Target, a DUF4398 domain-containing protein from Ectothiorhodosinus mongolicus: MTAPVQEMSNARQTIQAARDAGAKTHAPEMLEQAEQLLQQASQELEEGDYISARNSALKAKQEAIQARQNALQKKQNE

Starting binder, a nanobody (VHH) of 114 residues: QVQLVETGGGLVQPGGSLRLSCTASGFTFSDDLITWYRQAPGKQRELVAVIFARTGKTNYTDSVRGRFTISRDNTKNMVYLQMNSLKPEDTAVYYCNVFLSDSWGQGTQVTVSS

The site was a largely helical surface, where nonpolar residues such as the target's Val5, Met8, Leu38 and Leu45 accompanied charged ones such as Arg12, Arg19 and Glu46. The starting nanobody had no reliable pose against it. All structures and binding effects described here were computed, and however believable, none was measured.

Residues are numbered sequentially along each chain, without an antibody numbering scheme. Every substitution was made in the binder, on the best design so far, called the template.

## Design 1: Leu33Ile

Leu33 in CDR1 became isoleucine; with the template unplaced, it had no known partners. The modelled interaction got weaker. The variant also lacked a reliable pose, so no contacts could explain the difference.

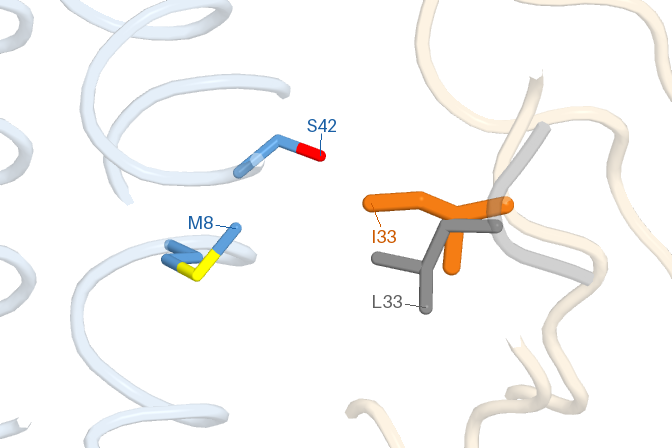
Leu33Ile near target Met8 and Ser42, with the old side chain gray, the new one orange and target residues blue. Dashes in these pictures mark polar contacts in a single prediction; only those that persist from model to model count as bonds in the text.

## Design 2: Thr55Tyr

Thr55 in CDR2, likewise without assignable contacts, was replaced by a bulky tyrosine. This weakened the modelled interaction. The binder still could not be placed, leaving the cause unknown, and threonine stayed.

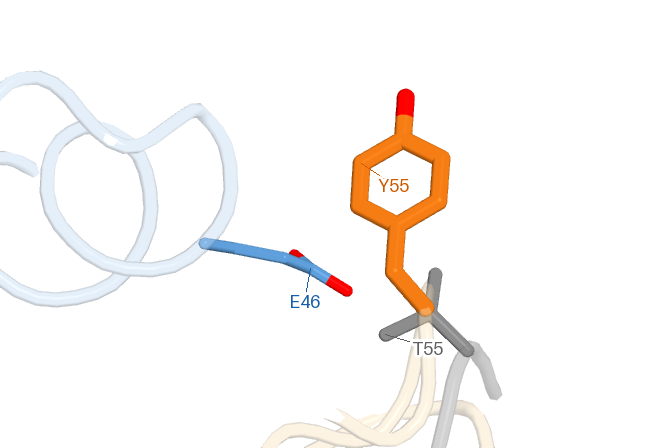
Thr55Tyr with target Glu46.

## Design 3: Asn59Met

Methionine replaced Asn59, another CDR2 residue with no established partner. The modelled interaction got stronger, and this design became the template. A pose emerged in which Met59 lay against target Leu45 and Tyr50. A flexible, nonpolar side chain probably suited those neighbors better than an amide, which is costly to strip of water.

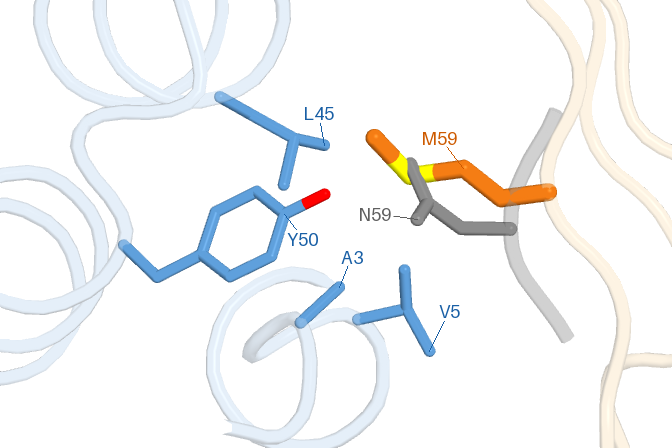
Asn59Met with target Ala3, Val5, Leu45 and Tyr50.

## Design 4: Leu33Ile

Leu33, which now grazed target Ser42 and Leu45, was changed to isoleucine. The modelled interaction weakened and the pose became uncertain, so leucine was retained. Isoleucine branches closer to the backbone, which may have disturbed this template's loop.

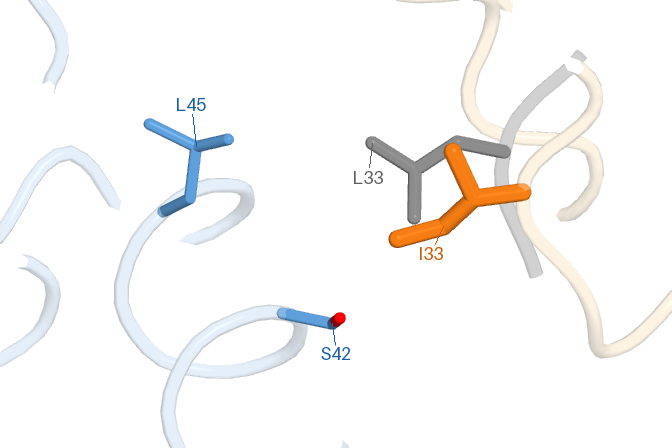
Leu33Ile with target Ser42 and Leu45.

## Design 5: Asp31Ser

Asp31 in CDR1, only brushing target Ser42, became serine. The modelled interaction was essentially unchanged, and the template stood. Ser31 found no lasting partner, although the binder's framework Tyr37 gained contact with target Ser9. The aspartate apparently contributed little here.

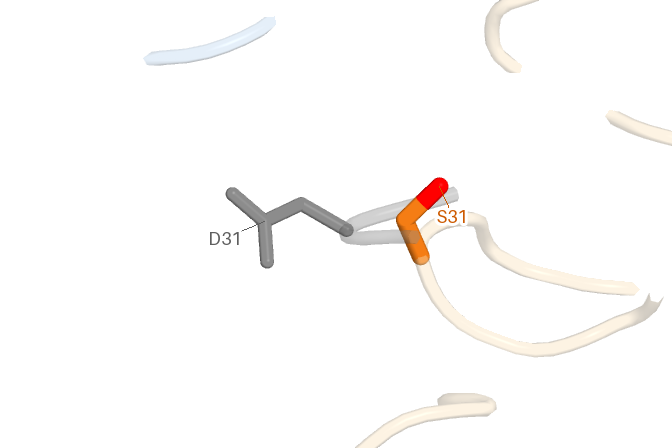
Asp31Ser, with the old binder laid onto the new pose and no target residue near enough to draw.

## Design 6: Ala53Ser and Thr55Ser

Two CDR2 residues became serine: Ala53, which had no stable target contact, and Thr55, which hydrogen-bonded to and rested against target Glu46. Together they strengthened the modelled interaction and were carried forward.

Ser55 kept both contacts and added a backbone hydrogen bond to that glutamate, while Ser53 remained unengaged. The loop may have fitted the carboxylate more closely, but neither substitution could be credited alone.

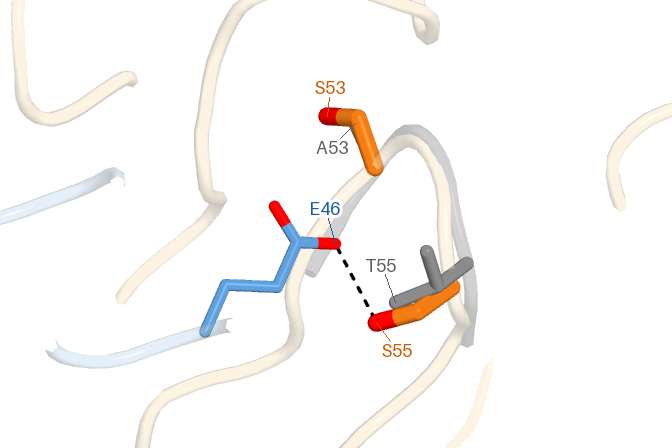
Thr55Ser and Ala53Ser with target Glu46.

## Design 7: Leu33Ile

In the new template, Leu33 made only glancing contact with target Ser42 and was exchanged for isoleucine. The modelled interaction got much weaker, and the design was dropped. No dependable pose remained, a loss that so slight a contact did not explain.

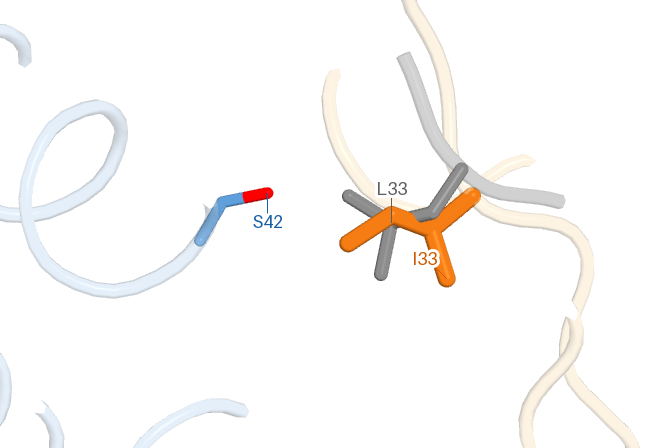
Leu33Ile with target Ser42.

## Design 8: Arg54Lys, Lys57Ala and Phe99Trp

In CDR2, lysine replaced Arg54, which formed a salt bridge with target Glu46, and alanine replaced Lys57, which skimmed target Leu45, Glu46, Gly48 and Tyr50. In CDR3, tryptophan replaced Phe99, which lay against target Met8, Ser9, Arg12 and Leu38.

A much weaker modelled interaction followed, with no reliable pose, and all three were discarded. The larger ring may have crowded the interface, or the CDR2 changes may have loosened it; these possibilities could not be separated.

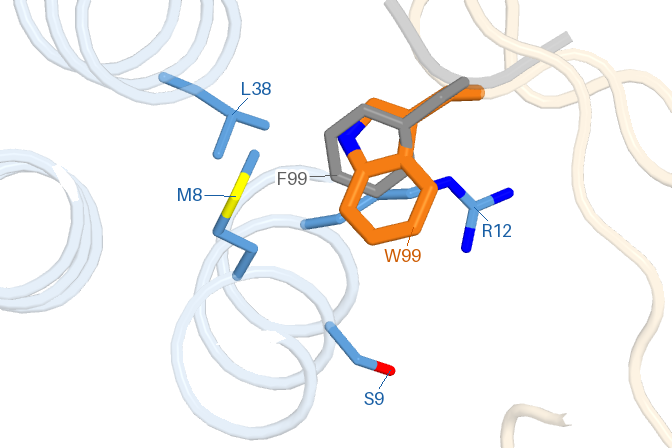
Phe99Trp with target Met8, Ser9, Arg12 and Leu38.

## Design 9: Leu33Thr and Asp102Glu

Leu33, at the fringe of target Ser42, became threonine, while Asp102 in CDR3, resting on target Arg12, became glutamate. The modelled interaction weakened sharply, and the template was kept. The binder lost its defined placement, so neither substitution could be singled out.

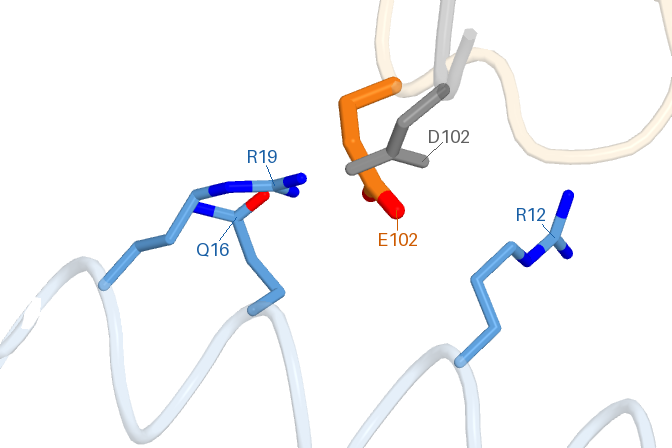
Asp102Glu with target Arg12, Gln16 and Arg19.

## Design 10: Phe52Leu

Phe52 in CDR2, which sat against target Leu45 and Glu46, was reduced to leucine. The modelled interaction grew stronger, giving a new template.

Leu52 kept both partners. The binder's Tyr37 gained contact with target Arg12, its Val50 met target Val5, and its Ser53 made a backbone hydrogen bond to target Glu46. That glutamate lost its salt bridge with binder Arg54 and its packing with binder Ser55. The smaller side chain probably let the surrounding surfaces settle together.

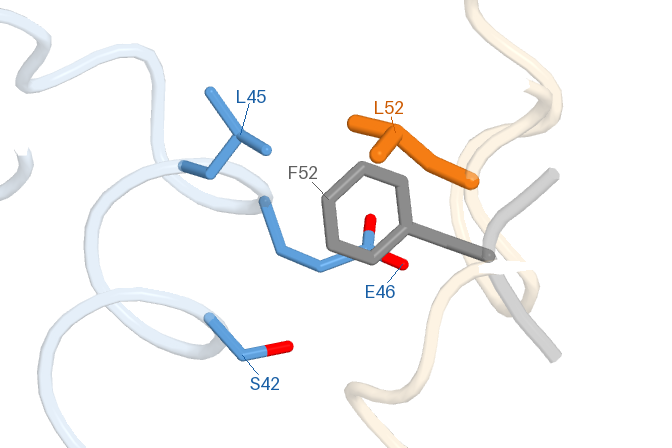
Phe52Leu with target Ser42, Leu45 and Glu46.

## Design 11: Val50Thr

Val50 in CDR2, in contact with target Val5, became threonine, similar in shape but polar. The modelled interaction got weaker, so valine stayed. Thr50 still met target Val5, and binder Lys57 gained a hydrogen bond to target Tyr50, but binder Leu100 left target Leu38. A hydroxyl was probably a poor partner for a hydrocarbon side chain.

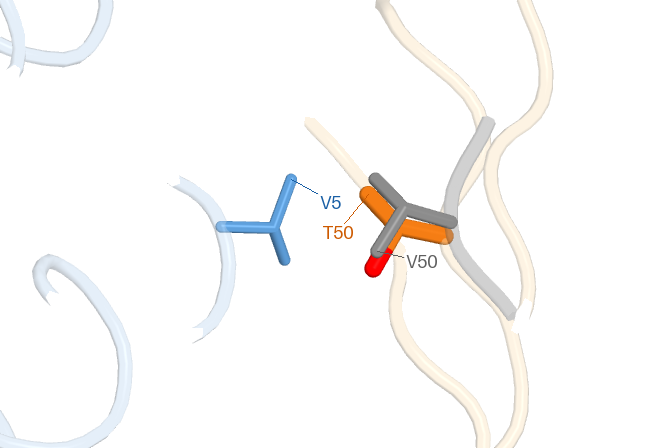
Val50Thr with target Val5.

## Design 12: Leu33Ile

Leu33, now resting on target Leu45, was replaced by isoleucine. The modelled interaction became far weaker, and the template stood.

Ile33 lay against target Ser42 and Glu46 instead. Binder Ser101 and Trp104 gained contact with target Arg12, and binder Lys57 bonded to target Tyr50. However, binder Tyr37 lost its packing on that arginine, and binder Ser55 its hydrogen bonds to target Glu46. The altered shape seemed to shift the whole interface unfavorably.

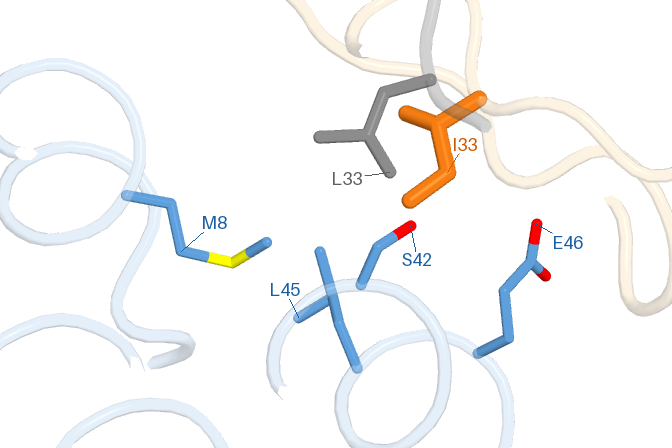
Leu33Ile with target Met8, Ser42, Leu45 and Glu46.

## Design 13: Asp102Glu

Asp102, which lay against target Arg12 and formed salt bridges with it and Arg19, was lengthened to glutamate. This strengthened the modelled interaction and was adopted.

Glu102 rested on target Arg19 and paired with it and Lys24, despite approaching the like-charged target Glu35. Binder Leu33, Arg45 and Leu47 gained contacts with target Glu46, Gln13 and Ser9, respectively, while binder Ser55 lost its hydrogen bonds and Phe99 left target Ser9. The extra methylene plausibly improved the acid's reach among the basic residues, at least in this template.

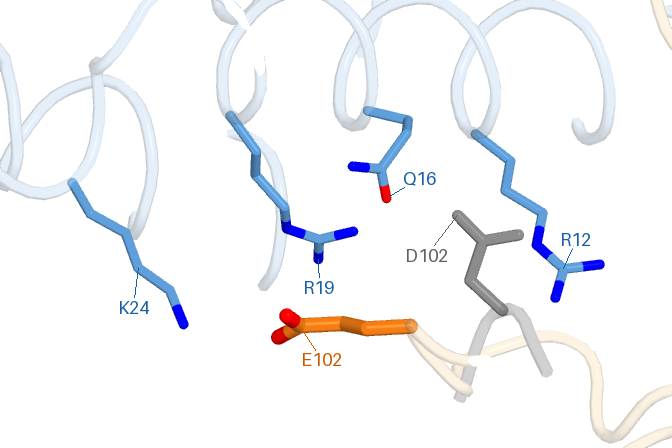
Asp102Glu with target Arg12, Gln16, Arg19 and Lys24.

## Design 14: Leu33Ile, Val50Thr and Glu102Asp

Isoleucine replaced Leu33, which touched target Glu46; threonine replaced Val50, beside target Val5; and aspartate replaced Glu102, paired with target Arg19 and Lys24. The modelled interaction was much weaker, and none was kept.

Ile33 moved to target Ser42, Thr50 stayed by target Val5, and Asp102 paired only with target Arg12. Binder Met59 also lost target Tyr50. Each new residue had fared worse in an earlier single comparison, so all may have contributed.

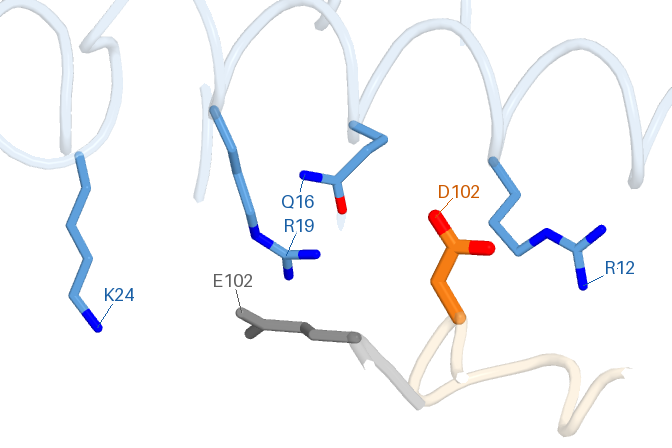
Glu102Asp with target Arg12, Gln16, Arg19 and Lys24.

## Design 15: Asp31Asn and Val50Thr

Asp31, just reaching target Glu46, became asparagine, and Val50, against target Val5, became threonine. The pair greatly weakened the modelled interaction and was set aside. No trustworthy pose survived. The hydroxyl at position 50 was a reasonable suspect, although the asparagine's share was unknown.

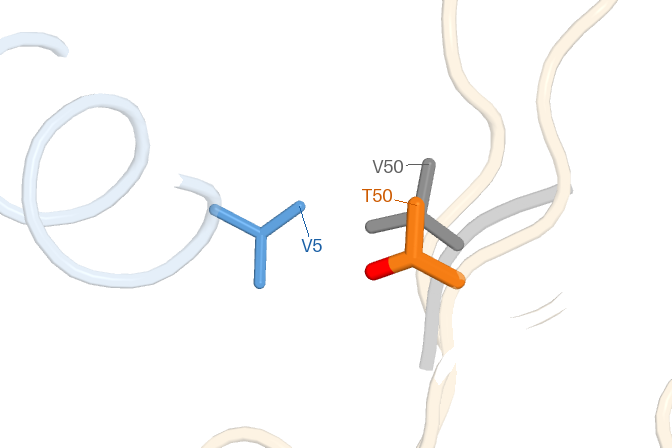
Val50Thr with target Val5.

## Design 16: Asp32Lys, Leu33Ile and Ile34Met

Three consecutive CDR1 residues became lysine, isoleucine and methionine. Leu33 had rested on target Glu46, whereas Asp32 and Ile34 had no persistent partners. The modelled interaction got stronger, and all three entered the template.

Ile33 kept the glutamate contact, and neither neighbor engaged the target. Binder Phe99 gained target Val5 and Leu45, and binder Leu100 gained target Met8. Meanwhile, binder Leu47 left target Ser9, and binder Met59 left target Leu45 and Tyr50. Since isoleucine alone had repeatedly weakened the modelled interaction, its new neighbors may have reshaped the loop to accommodate it, though no substitution was isolated.

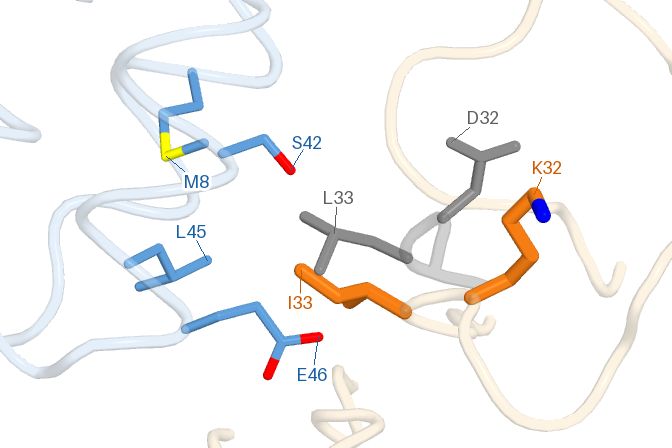
Leu33Ile and Asp32Lys with target Met8, Ser42, Leu45 and Glu46.

## Design 17: Ile33Leu and Ser101Gly

Ile33, against target Glu46, reverted to leucine, and Ser101 in CDR3, grazing target Arg12, became glycine. The modelled interaction weakened greatly, so the template was retained.

Leu33 held the same partner, and Gly101 made a backbone hydrogen bond to target Arg12. Binder Glu102, however, gave up the template's contacts with target Arg12 and Gln16 for a salt bridge with Arg19. Glycine may have loosened CDR3, but the reversion could also have mattered.

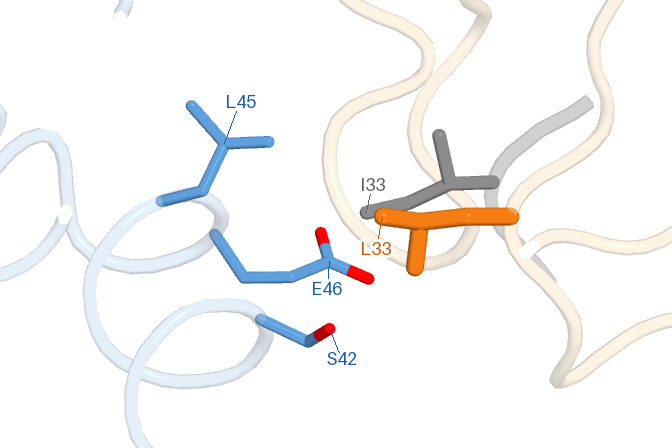
Ile33Leu with target Ser42, Leu45 and Glu46.

## Design 18: Val50Ala

Val50, packed against target Val5, was trimmed to alanine. The result was a far weaker modelled interaction, and valine was kept. Ala50 scarcely reached its partner, and binder Phe99 lost target Leu45. Removing two methyl groups probably left a gap in the nonpolar packing.

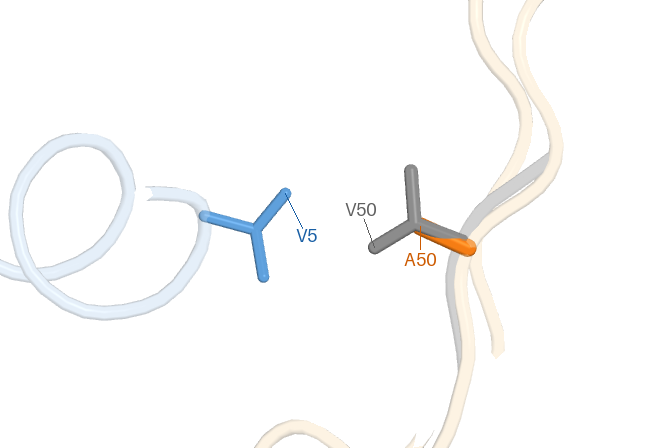
Val50Ala with target Val5.

## Design 19: Leu52Ile

Leu52, lying against target Leu45 and Glu46, became isoleucine. The modelled interaction got weaker, and leucine stayed. Ile52 touched only target Leu45, and binder Ser53 lost its backbone hydrogen bond to target Glu46. Branching near the backbone may have displaced the loop.

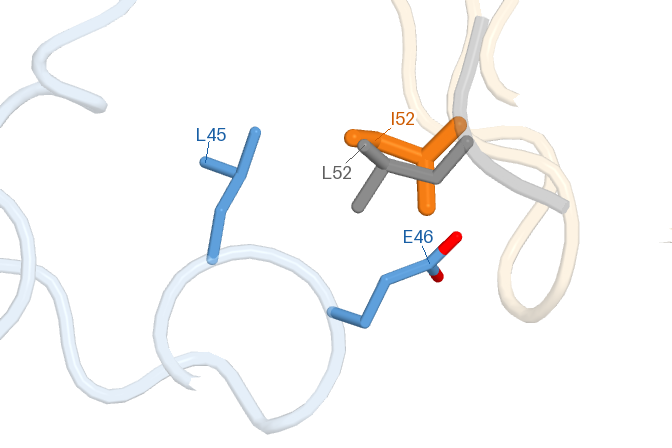
Leu52Ile with target Leu45 and Glu46.

## The best design and the target's preferences

Design 16 was the best overall, with a confidently modelled interface and a predicted interaction far stronger than at the start.

Its sequence: QVQLVETGGGLVQPGGSLRLSCTASGFTFSDKIMTWYRQAPGKQRELVAVILSRSGKTMYTDSVRGRFTISRDNTKNMVYLQMNSLKPEDTAVYYCNVFLSESWGQGTQVTVSS

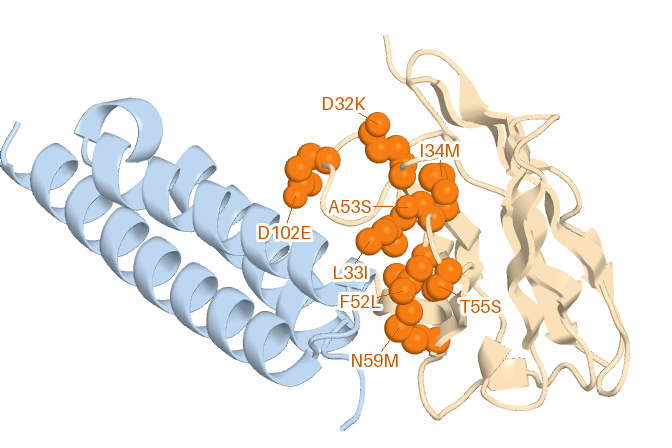
The whole final complex, with the target pale blue, the binder pale orange and side chains differing from the start as orange spheres.

The predictions favored well-fitted nonpolar side chains over the target's Val5, Met8, Leu38 and Leu45, supplied by binder Leu47, Val50, Leu52, Phe99 and Leu100. Position 50 needed both valine's bulk and its nonpolar character, while position 52 preferred leucine to phenylalanine or isoleucine. Methionine helped at 59 and ended up against target Ala3.

Around this patch, they favored polar partners. Binder Ser53 and the Arg54 backbone hydrogen-bonded to target Glu46, Lys57 to target Tyr50, and Tyr37 to target Ser9 and Arg12. That arginine also held binder Trp104 and a salt bridge with Glu102, where the longer acid did better.

The predictions argued against a polar or undersized residue at binder position 50 and a near-backbone branch at 52, and, less certainly because other substitutions accompanied them, tryptophan at 99 and glycine at 101. Isoleucine at 33 was favored only alongside Lys32 and Met34, so those CDR1 residues were best chosen together.